Antibody substitutions at the surface of a bacterial BRCT domain

The target was a bacterial BRCT domain-containing protein, with the sequence: MKQLGIEPKGEKISAKTRAQLAFAGKTFVLTGTLPSMTREEASAKIEALGGRVTGSVSKKTDYVLAGSEAGSKLEKAKELDVKIIDEAEFRKML

The starting antibody Fv, numbered sequentially along each chain, was: VH: EVKLLESGPGLVQPSQTLSLTCTVSGFSVSRHPVSWVRQPPGKGLEWIAAILLLDVELYNSALKSRLSINRDTSKSQVFLKMNSLQTEDTAIYFCTRQFNVDSPPYWGPGTMVTVSS VL: DIQMTQSPPSLSASLGDKVTITCQASQDVRGWLAWYQQKPGKAPRQLIRYADELGLGTPSRFSGSGSGRDFSFSISNVASEDIASYYCLQENPPGTFGAGTKLEIK

The two are predicted to dock like this:
């Protein structure tokens, strides 16, 4: 029986995406305020799919997930040519 | 201070089920992946299982049919069960918190499991 | 699972030598490759992370290089305290260790 730790029936990640560990080897930086999930919720989804969440943008960063009022991390992402995504794009990857 | 400590039965017989416990302190088992790694005497390290966030379970594909992993956050524990033990399962079993970009890995000292009739 | 082919299985070196160990992954792991040292009776110690970054307290005579599928680990100026087994670990979940390399000093 597969269980989510908090809500067994509240999963928003597809069974196919989980089985593939869609974010294995991918590194994310979160910045700003997301429209419909907390940064803690986004981090948990990333790490449940094998990804890593870090506090600083670097050349190791695959995605900056940016919400409203994103600050210096968004500017660093542009400087390093790191891909920037919003919550809508992120949700499509789940 | 981050610490992990394995506990287990020591000696078990073939065909029995192994139950191992990793007790941790200094972090929450719900917010960090925890892995199990084993090492047969005189041999190399073998990654065997992990529990990720949201209780996603990963297993070494060669062992998957015999393994289960779970955790109890309130007890700060991660559990590994292995069914149908064979003598080849004799090993030191380690639990470890894997490195993150922002933090080093942490390892328990390991616990010896001997499978012998 | 990703297979890691580590070579050689053993090395014999003199004090002061430079030695090199390699690992090849069966698929691209980018830079998510660590090198561990293990002395008898001890838990493994991470020396190198992300292919080439020194771990906390790792002496600078240890180095790593590579990306993708081909990785190298070197010890310059081998010392007696370097007698150990060395393992690569690819860290794209699920993780996979190389078979290990035993270093002896002759």
């Amino acid at each position: 029986m597969k269980q989510l730790g908090i809500e067994p029936k509240g999963e928003k990640i597809s069974a196919k995406t989980r089985a593939q560990l869609a974010f294995a080897g991918k590194t994310f930086v979160l910045t700003g305020t997301l429209p419909s999930m907390t940064r803690e919720e986004a981090s948990a989804k990333i790490e449940a799919l094998g990804g890593r969440v870090t506090g600083s943008v670097s050349k190791k960063t695959d995605y900056v997930l940016a919400g409203s009022e994103a600050g210096s991390k968004l500017e660093k992402a542009k400087e390093l040519d790191v891909k920037i995504i919003d919550e809508a794009e992120f949700r499509k990857m789940l | 201070e981050v610490k992990l400590l394995e506990s287990g039965p020591g000696l078990v017989q073939p065909s029995q089920t192994l139950s191992l416990t990793c007790t941790v302190s200094g972090f929450s088992v719900s917010r960090h992946p925890v892995s199990w790694v084993r090492q047969p005497p005189g041999k190399g390290l073998e990654w065997i299982a992990a529990i990720l966030l949201l209780d996603v379970e990963l297993y070494n594909s060669a062992l998957k049919s015999r393994l289960s992993i779970n955790r109890d956050t309130s007890k700060s524990q991660v559990f590994l069960k292995m069914n149908s033990l064979q003598t080849e399962d004799t090993a030191i079993y380690f639990c470890t918190r894997q490195f993150n970009v922002d933090s080093p890995p942490y390892w328990g000292p390991g616990t010896m499991v001997t499978v012998s009739s | 699972d990703i297979q890691m082919t580590q070579s050689p299985p053993s090395l014999s070196a003199s004090l002061g030598d430079k030695v090199t160990i390699t690992c090849q992954a069966s698929q691209d792991v980018r830079g998510w490759l660590a090198w561990y040292q293990q002395k008898p009776g001890k838990a493994p110690r991470q020396l190198i992370r992300y292919a080439d970054e020194l771990g906390l307290g790792t002496p600078s005579r240890f180095s790593g290089s590579g990306s993708g599928r081909d990785f190298s680990f070197s010890i310059s100026n081998v010392a007696s305290e370097d007698i150990a087994s060395y393992y690569c670990l690819q860290e794209n979940p699920p993780g996979t260790f190389g078979a290990g390399t035993k270093l002896e000093i002759k």

All structures and outcomes described here were computed, and none was measured in an experiment.

(1) Light-chain p.Trp32Phe + p.Gly95Tyr was predicted to be severely damaging relative to the starting design. Trp32, in CDR-L1, had hydrogen-bonded to the backbone of target Gly25 and lain against Gly25 and Arg52, whereas Gly95 in CDR-L3 had made no stable contact. The candidate could not be placed reliably on the target. Either the smaller ring or the bulk replacing glycine could have been responsible.

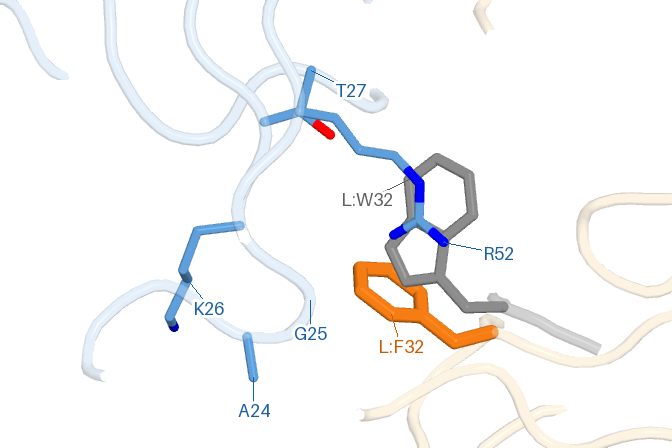
Light-chain p.Trp32Phe overlaid on the earlier pose near target Gly25 and Arg52, with the old side chain gray, the new one orange and target residues blue. Here and below, any dashes link polar atoms that lie close in one sampled model; the text follows the consensus of the predictions, so the two can differ.

(2) With heavy-chain p.Leu53Pro + p.Glu57Lys, predicted affinity increased. In CDR-H2, proline rested on helical target residues Ala44 and Glu47 just as leucine had, and position 57 stayed out of steady contact. The pose shifted, but these contacts did not explain the gain; a stiffer loop or the charge reversal might have contributed. Both substitutions were carried forward.

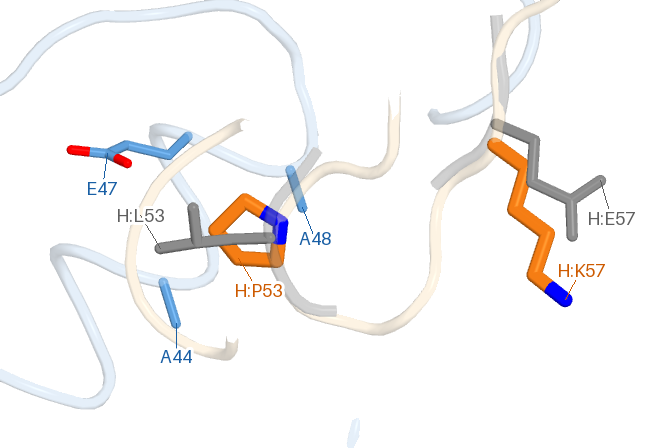
Heavy-chain p.Leu53Pro + p.Glu57Lys with target Ala44, Glu47 and Ala48.

(3) Heavy-chain p.Gln98Asp + light-chain p.Trp32Tyr was expected to reduce affinity sharply compared with the best design so far. Tyr32 kept the bond to the target Gly25 backbone and added hydrogen bonds to Thr27 and Asp62, but gave up the packing on Arg52. Neither residue at position 98, in CDR-H3, engaged the target consistently. The antibody shifted, and heavy-chain Leu54 left target Ala44. The extra hydrogen bonds did not rescue the pair, which was discarded.

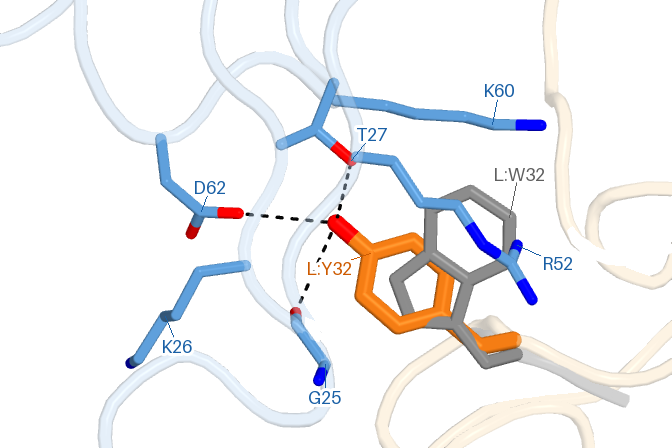
Light-chain p.Trp32Tyr among target Gly25, Thr27, Arg52 and Asp62.

(4) For heavy-chain p.Pro53Tyr + light-chain p.Tyr50Val, the modelled interface deteriorated drastically. No dependable pose emerged. Pro53 had sat on target Ala44 and Glu47, where tyrosine may have been too large, and Tyr50 in CDR-L2 had lain against target Lys60, which a short valine might not reach. The two effects could not be separated.

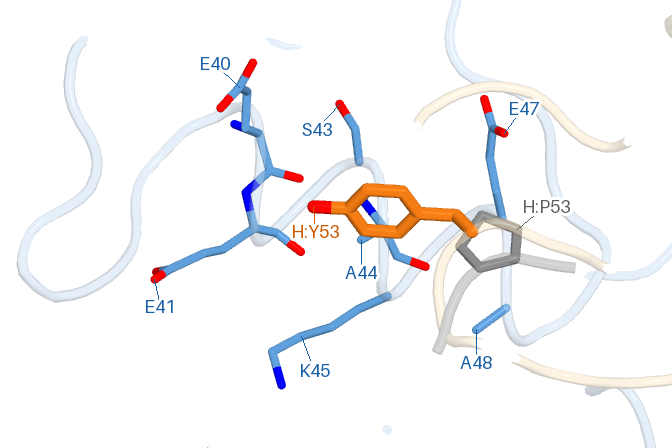
Heavy-chain p.Pro53Tyr overlaid on the earlier pose beside target Ala44, Glu47 and Ala48.

(5) Heavy-chain p.Val101Gly + light-chain p.Gly31Phe was computed to be favorable. Val101 in CDR-H3 had touched target Thr54; glycine instead formed a backbone-to-backbone hydrogen bond with Val53, perhaps because losing the side chain allowed a closer approach. In CDR-L1, Phe31 reached target Lys60, whose long aliphatic stem suits an aromatic ring. As the pose adjusted, heavy-chain Pro33 met target Glu47 and Pro53 met Ala48, while heavy-chain Leu54 exchanged Ala44 for Ile13 and Asp102 lost Thr54 and Gly55. The pair was kept, with neither substitution individually credited.

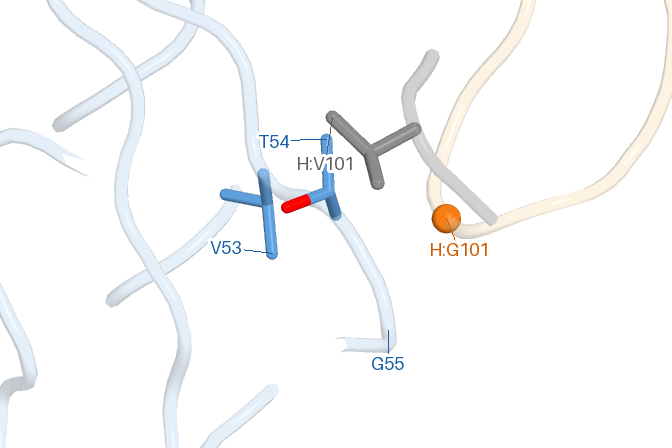
Heavy-chain p.Val101Gly near target Val53, Thr54 and Gly55, with the old binder overlaid on the new pose.

(6) Light-chain p.Trp32Phe, alone, was predicted to be tolerated, with essentially no change. Phenylalanine still covered target Gly25 and Lys26 and picked up Thr27, but lost Gly51, Arg52 and the hydrogen bond to Gly25. Heavy-chain Asn100 also lost its bond to target Glu47. This cast suspicion on p.Gly95Tyr in candidate 1, although the background had changed since then. Trp32 was retained.

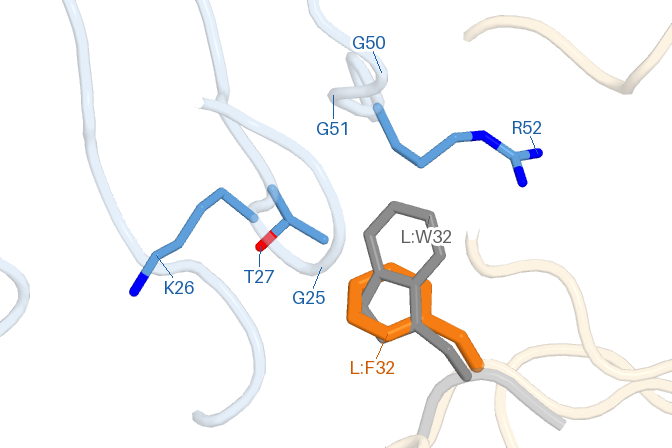
Light-chain p.Trp32Phe with target Gly25, Lys26, Thr27 and Arg52.

(7) Heavy-chain p.Asn100Arg was expected to enhance affinity. Asparagine in CDR-H3 had offered target Glu47 a hydrogen bond. Arginine formed a salt bridge with it and also lay against Ser43 and Val53, so both charge and length plausibly helped. Heavy-chain Arg31 gained a salt bridge to target Glu41 and light-chain Tyr50 a hydrogen bond to Thr27, while contacts with target Ile13 and Ala24 lapsed. This became the best design so far.

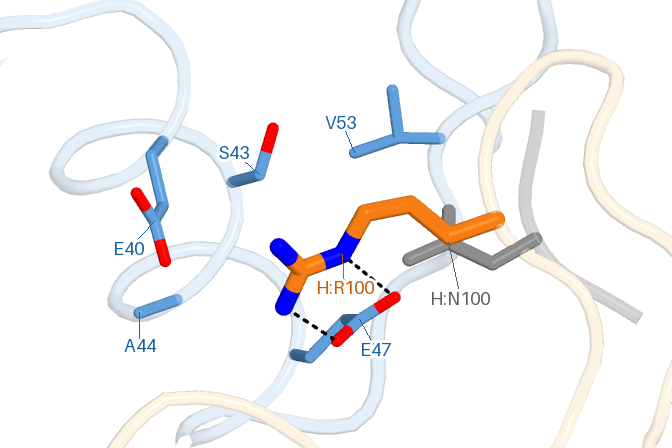
Heavy-chain p.Asn100Arg beside target Ser43, Glu47 and Val53.

(8) Light-chain p.Tyr50Lys + p.Asn92Asp was computed to be highly unfavorable. The model found no convincing placement for it. Tyr50 had packed against target Thr27, Thr54 and Lys60, with hydrogen bonds to Thr27 and Lys60, whereas Asn92 in CDR-L3 had only grazed Gly25. Losing the ring and putting a positive charge near Lys60 seemed the likelier cause, but the aspartate could not be excluded.

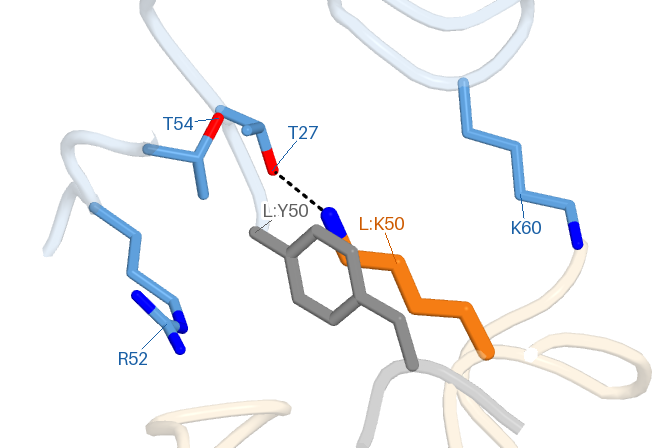
Light-chain p.Tyr50Lys with target Thr27, Thr54 and Lys60.

(9) Predicted affinity decreased with light-chain p.Phe31Ile. Both side chains touched target Lys60, so the contacts alone did not account for the difference. A flat ring may have covered the lysine better than a branched aliphatic group, or interacted with its charge. Phe31 stayed.

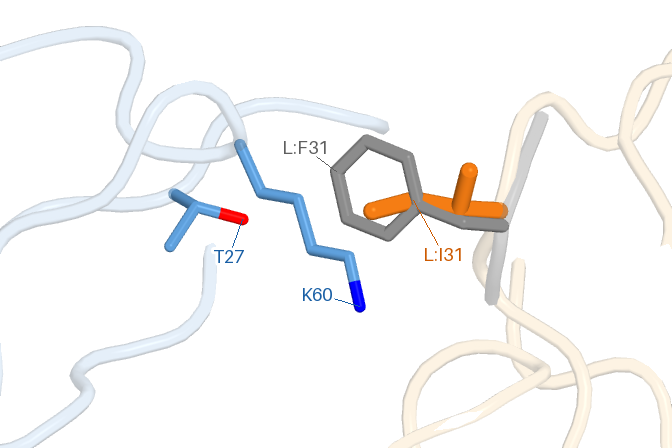
Light-chain p.Phe31Ile near target Thr27 and Lys60.

(10) Heavy-chain p.Pro33Thr + p.Arg100Asn was predicted to be damaging. Thr33 in CDR-H1 replaced packing on target Glu47 with hydrogen bonds to it. Asn100 bonded to Ser43 and Glu47, but the salt bridge and the Val53 contact disappeared. Despite some new packing elsewhere, the bonds to target Glu41 and Thr27 gained in candidate 7 went too. Undoing that earlier gain probably explained the decline, leaving the threonine's own effect unresolved.

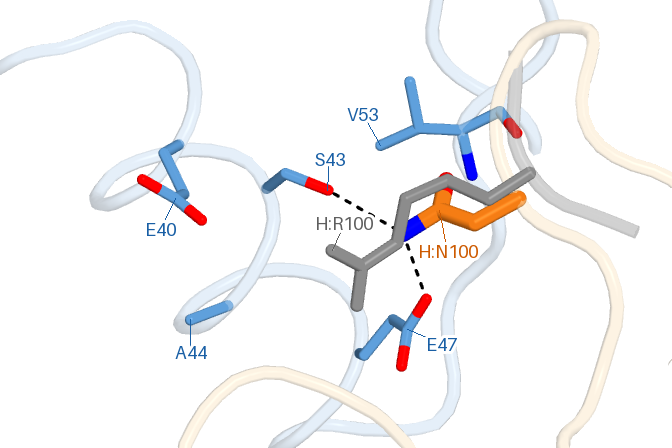
Heavy-chain p.Arg100Asn beside target Ser43, Glu47 and Val53.

(11) Heavy-chain p.Gln98Lys + p.Arg100Gln brought a steep decrease in predicted affinity. By this stage Gln98 both packed on and hydrogen-bonded to target Arg52. Lysine kept the packing and formed a salt bridge with Glu47, but placed a like charge beside Arg52. Gln100 managed only a hydrogen bond to Glu47, and heavy-chain Arg31 lost target Glu41. Supplying the positive charge from position 98 apparently could not substitute for the earlier arrangement.

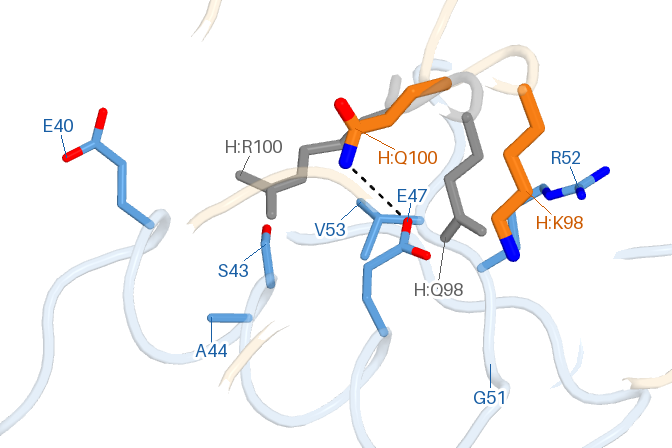
Heavy-chain p.Gln98Lys + p.Arg100Gln with target Glu47, Arg52 and Val53.

(12) The single substitution heavy-chain p.Gln98Met was expected to reduce affinity greatly. Methionine is similar in size to glutamine but lacks the amide, and it held no lasting contact with target Arg52 or any other residue. Heavy-chain Arg31, Pro33 and Pro53 lost target Glu41, Glu47 and Ala48 respectively, although Leu54 and Val56 found new packing on that helix. These scattered changes suggested that Gln98 helped seat the heavy chain as well as engaging Arg52.

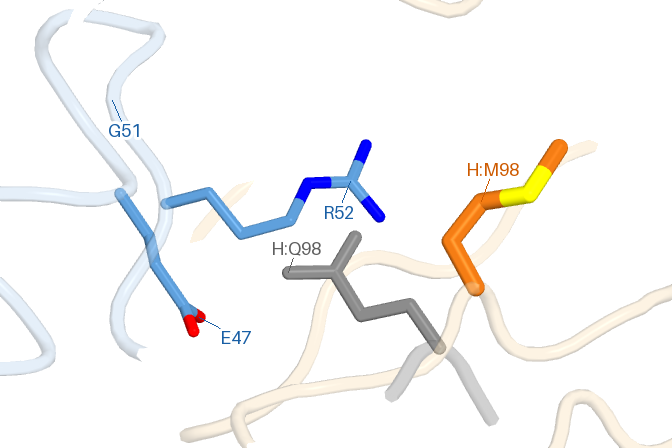
Heavy-chain p.Gln98Met near target Glu47, Gly51 and Arg52.

(13) With heavy-chain p.Leu54Phe + p.Gln98Tyr, the modelled interface deteriorated markedly. Leu54 in CDR-H2 had touched only target Ala48; phenylalanine added Ile13, Ala44, Lys45 and a backbone hydrogen bond with Arg18. Tyr98 still lay against target Arg52 but made no hydrogen bond, and light-chain Tyr50 lost its bond to Thr27. Given candidate 12, losing Gln98 was the likelier liability, and the value of Phe54 remained unknown.

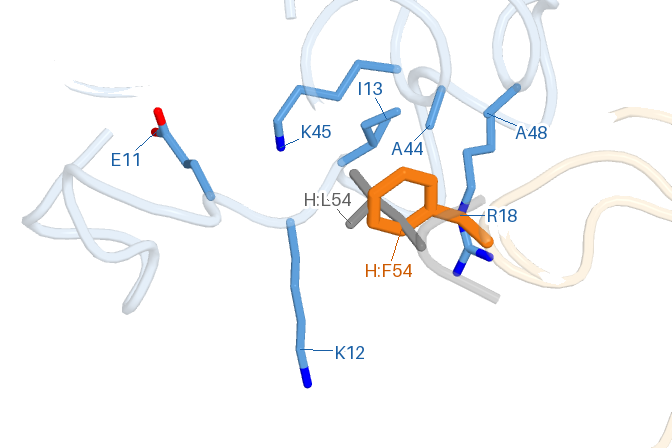
Heavy-chain p.Leu54Phe among target Ile13, Arg18, Ala44, Lys45 and Ala48.

(14) Light-chain p.Trp32Tyr left predicted affinity about where it was. Tyrosine traded packing on target Lys26, Gly51 and Arg52 for hydrogen bonds along Gly25, Lys26 and Thr27. Heavy-chain Gln98 lost its bond to target Arg52, but the backbone of neighboring Phe99 gained one, possibly compensating. The result pointed toward p.Gln98Asp as the liability in candidate 3, albeit in an earlier background where Gln98 had no steady target contact. The tyrosine was not adopted.

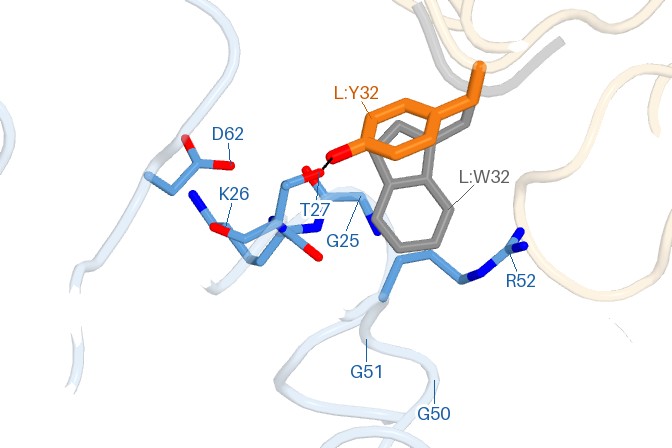
Light-chain p.Trp32Tyr with target Gly25, Lys26, Thr27 and Arg52.

(15) Heavy-chain p.Pro53Trp + p.Asp55Glu was computed to be strongly unfavorable. Its position on the target could not be established. Pro53 had nestled against target Ala44, Glu47 and Ala48, while Asp55 had no regular partner. As in candidate 4, a large aromatic may have crowded the helix, though again a second substitution prevented firm attribution.

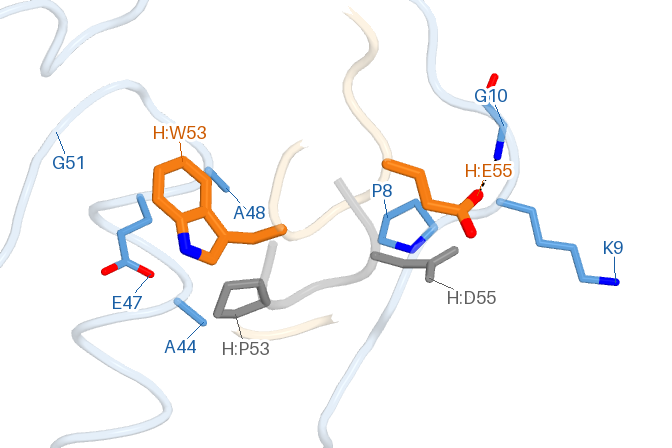
Heavy-chain p.Pro53Trp + p.Asp55Glu near target Ala44, Glu47 and Ala48.

The best design overall was candidate 7, carrying heavy-chain p.Leu53Pro + p.Glu57Lys + p.Asn100Arg + p.Val101Gly and light-chain p.Gly31Phe. Its interface was modelled with confidence, and its predicted affinity was far above that of the starting design.

Its sequence was: VH: EVKLLESGPGLVQPSQTLSLTCTVSGFSVSRHPVSWVRQPPGKGLEWIAAILPLDVKLYNSALKSRLSINRDTSKSQVFLKMNSLQTEDTAIYFCTRQFRGDSPPYWGPGTMVTVSS VL: DIQMTQSPPSLSASLGDKVTITCQASQDVRFWLAWYQQKPGKAPRQLIRYADELGLGTPSRFSGSGSGRDFSFSISNVASEDIASYYCLQENPPGTFGAGTKLEIK

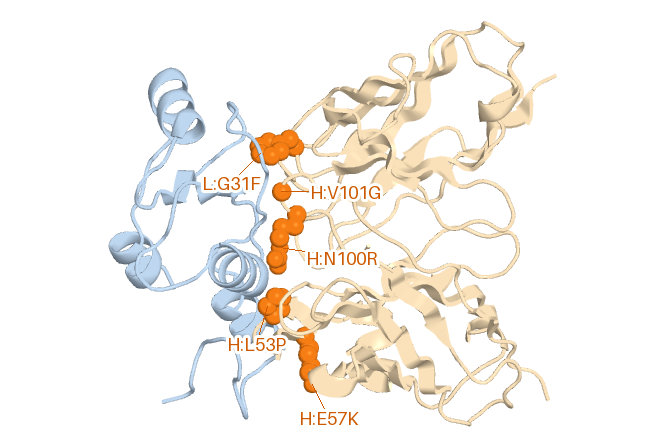
The final complex, with the target pale blue, the binder pale orange and side chains that differ from the start as orange spheres.

Along the target's acidic helix, the predictions favored positive charge and compact nonpolar packing. Heavy-chain Arg100 paired with target Glu47 and Arg31 with Glu40 and Glu41, while heavy-chain Pro33, Leu52, Pro53 and Leu54 covered Ala44, Glu47 and Ala48. At the adjoining segment, they favored heavy-chain Gln98 against target Arg52, supported by heavy-chain Phe99 and light-chain Glu91. Heavy-chain Gly101, introduced as part of a pair, met the target Val53 backbone.

Around target Lys60, the favored arrangement combined aromatic rings at light-chain positions 31 and 50 with the acidic Asp52 and Glu53 of the same chain. Light-chain Arg30 paired with target Asp62, and position 32, over target Gly25, accepted tryptophan, phenylalanine or tyrosine.

The predictions argued most directly against methionine at heavy-chain 98, where every candidate lacking glutamine fared badly, and against asparagine at heavy-chain 100 or isoleucine at light-chain 31. On evidence from paired substitutions only, they also disfavored large aromatics at heavy-chain 53 or light-chain 95, and the loss of light-chain Tyr50.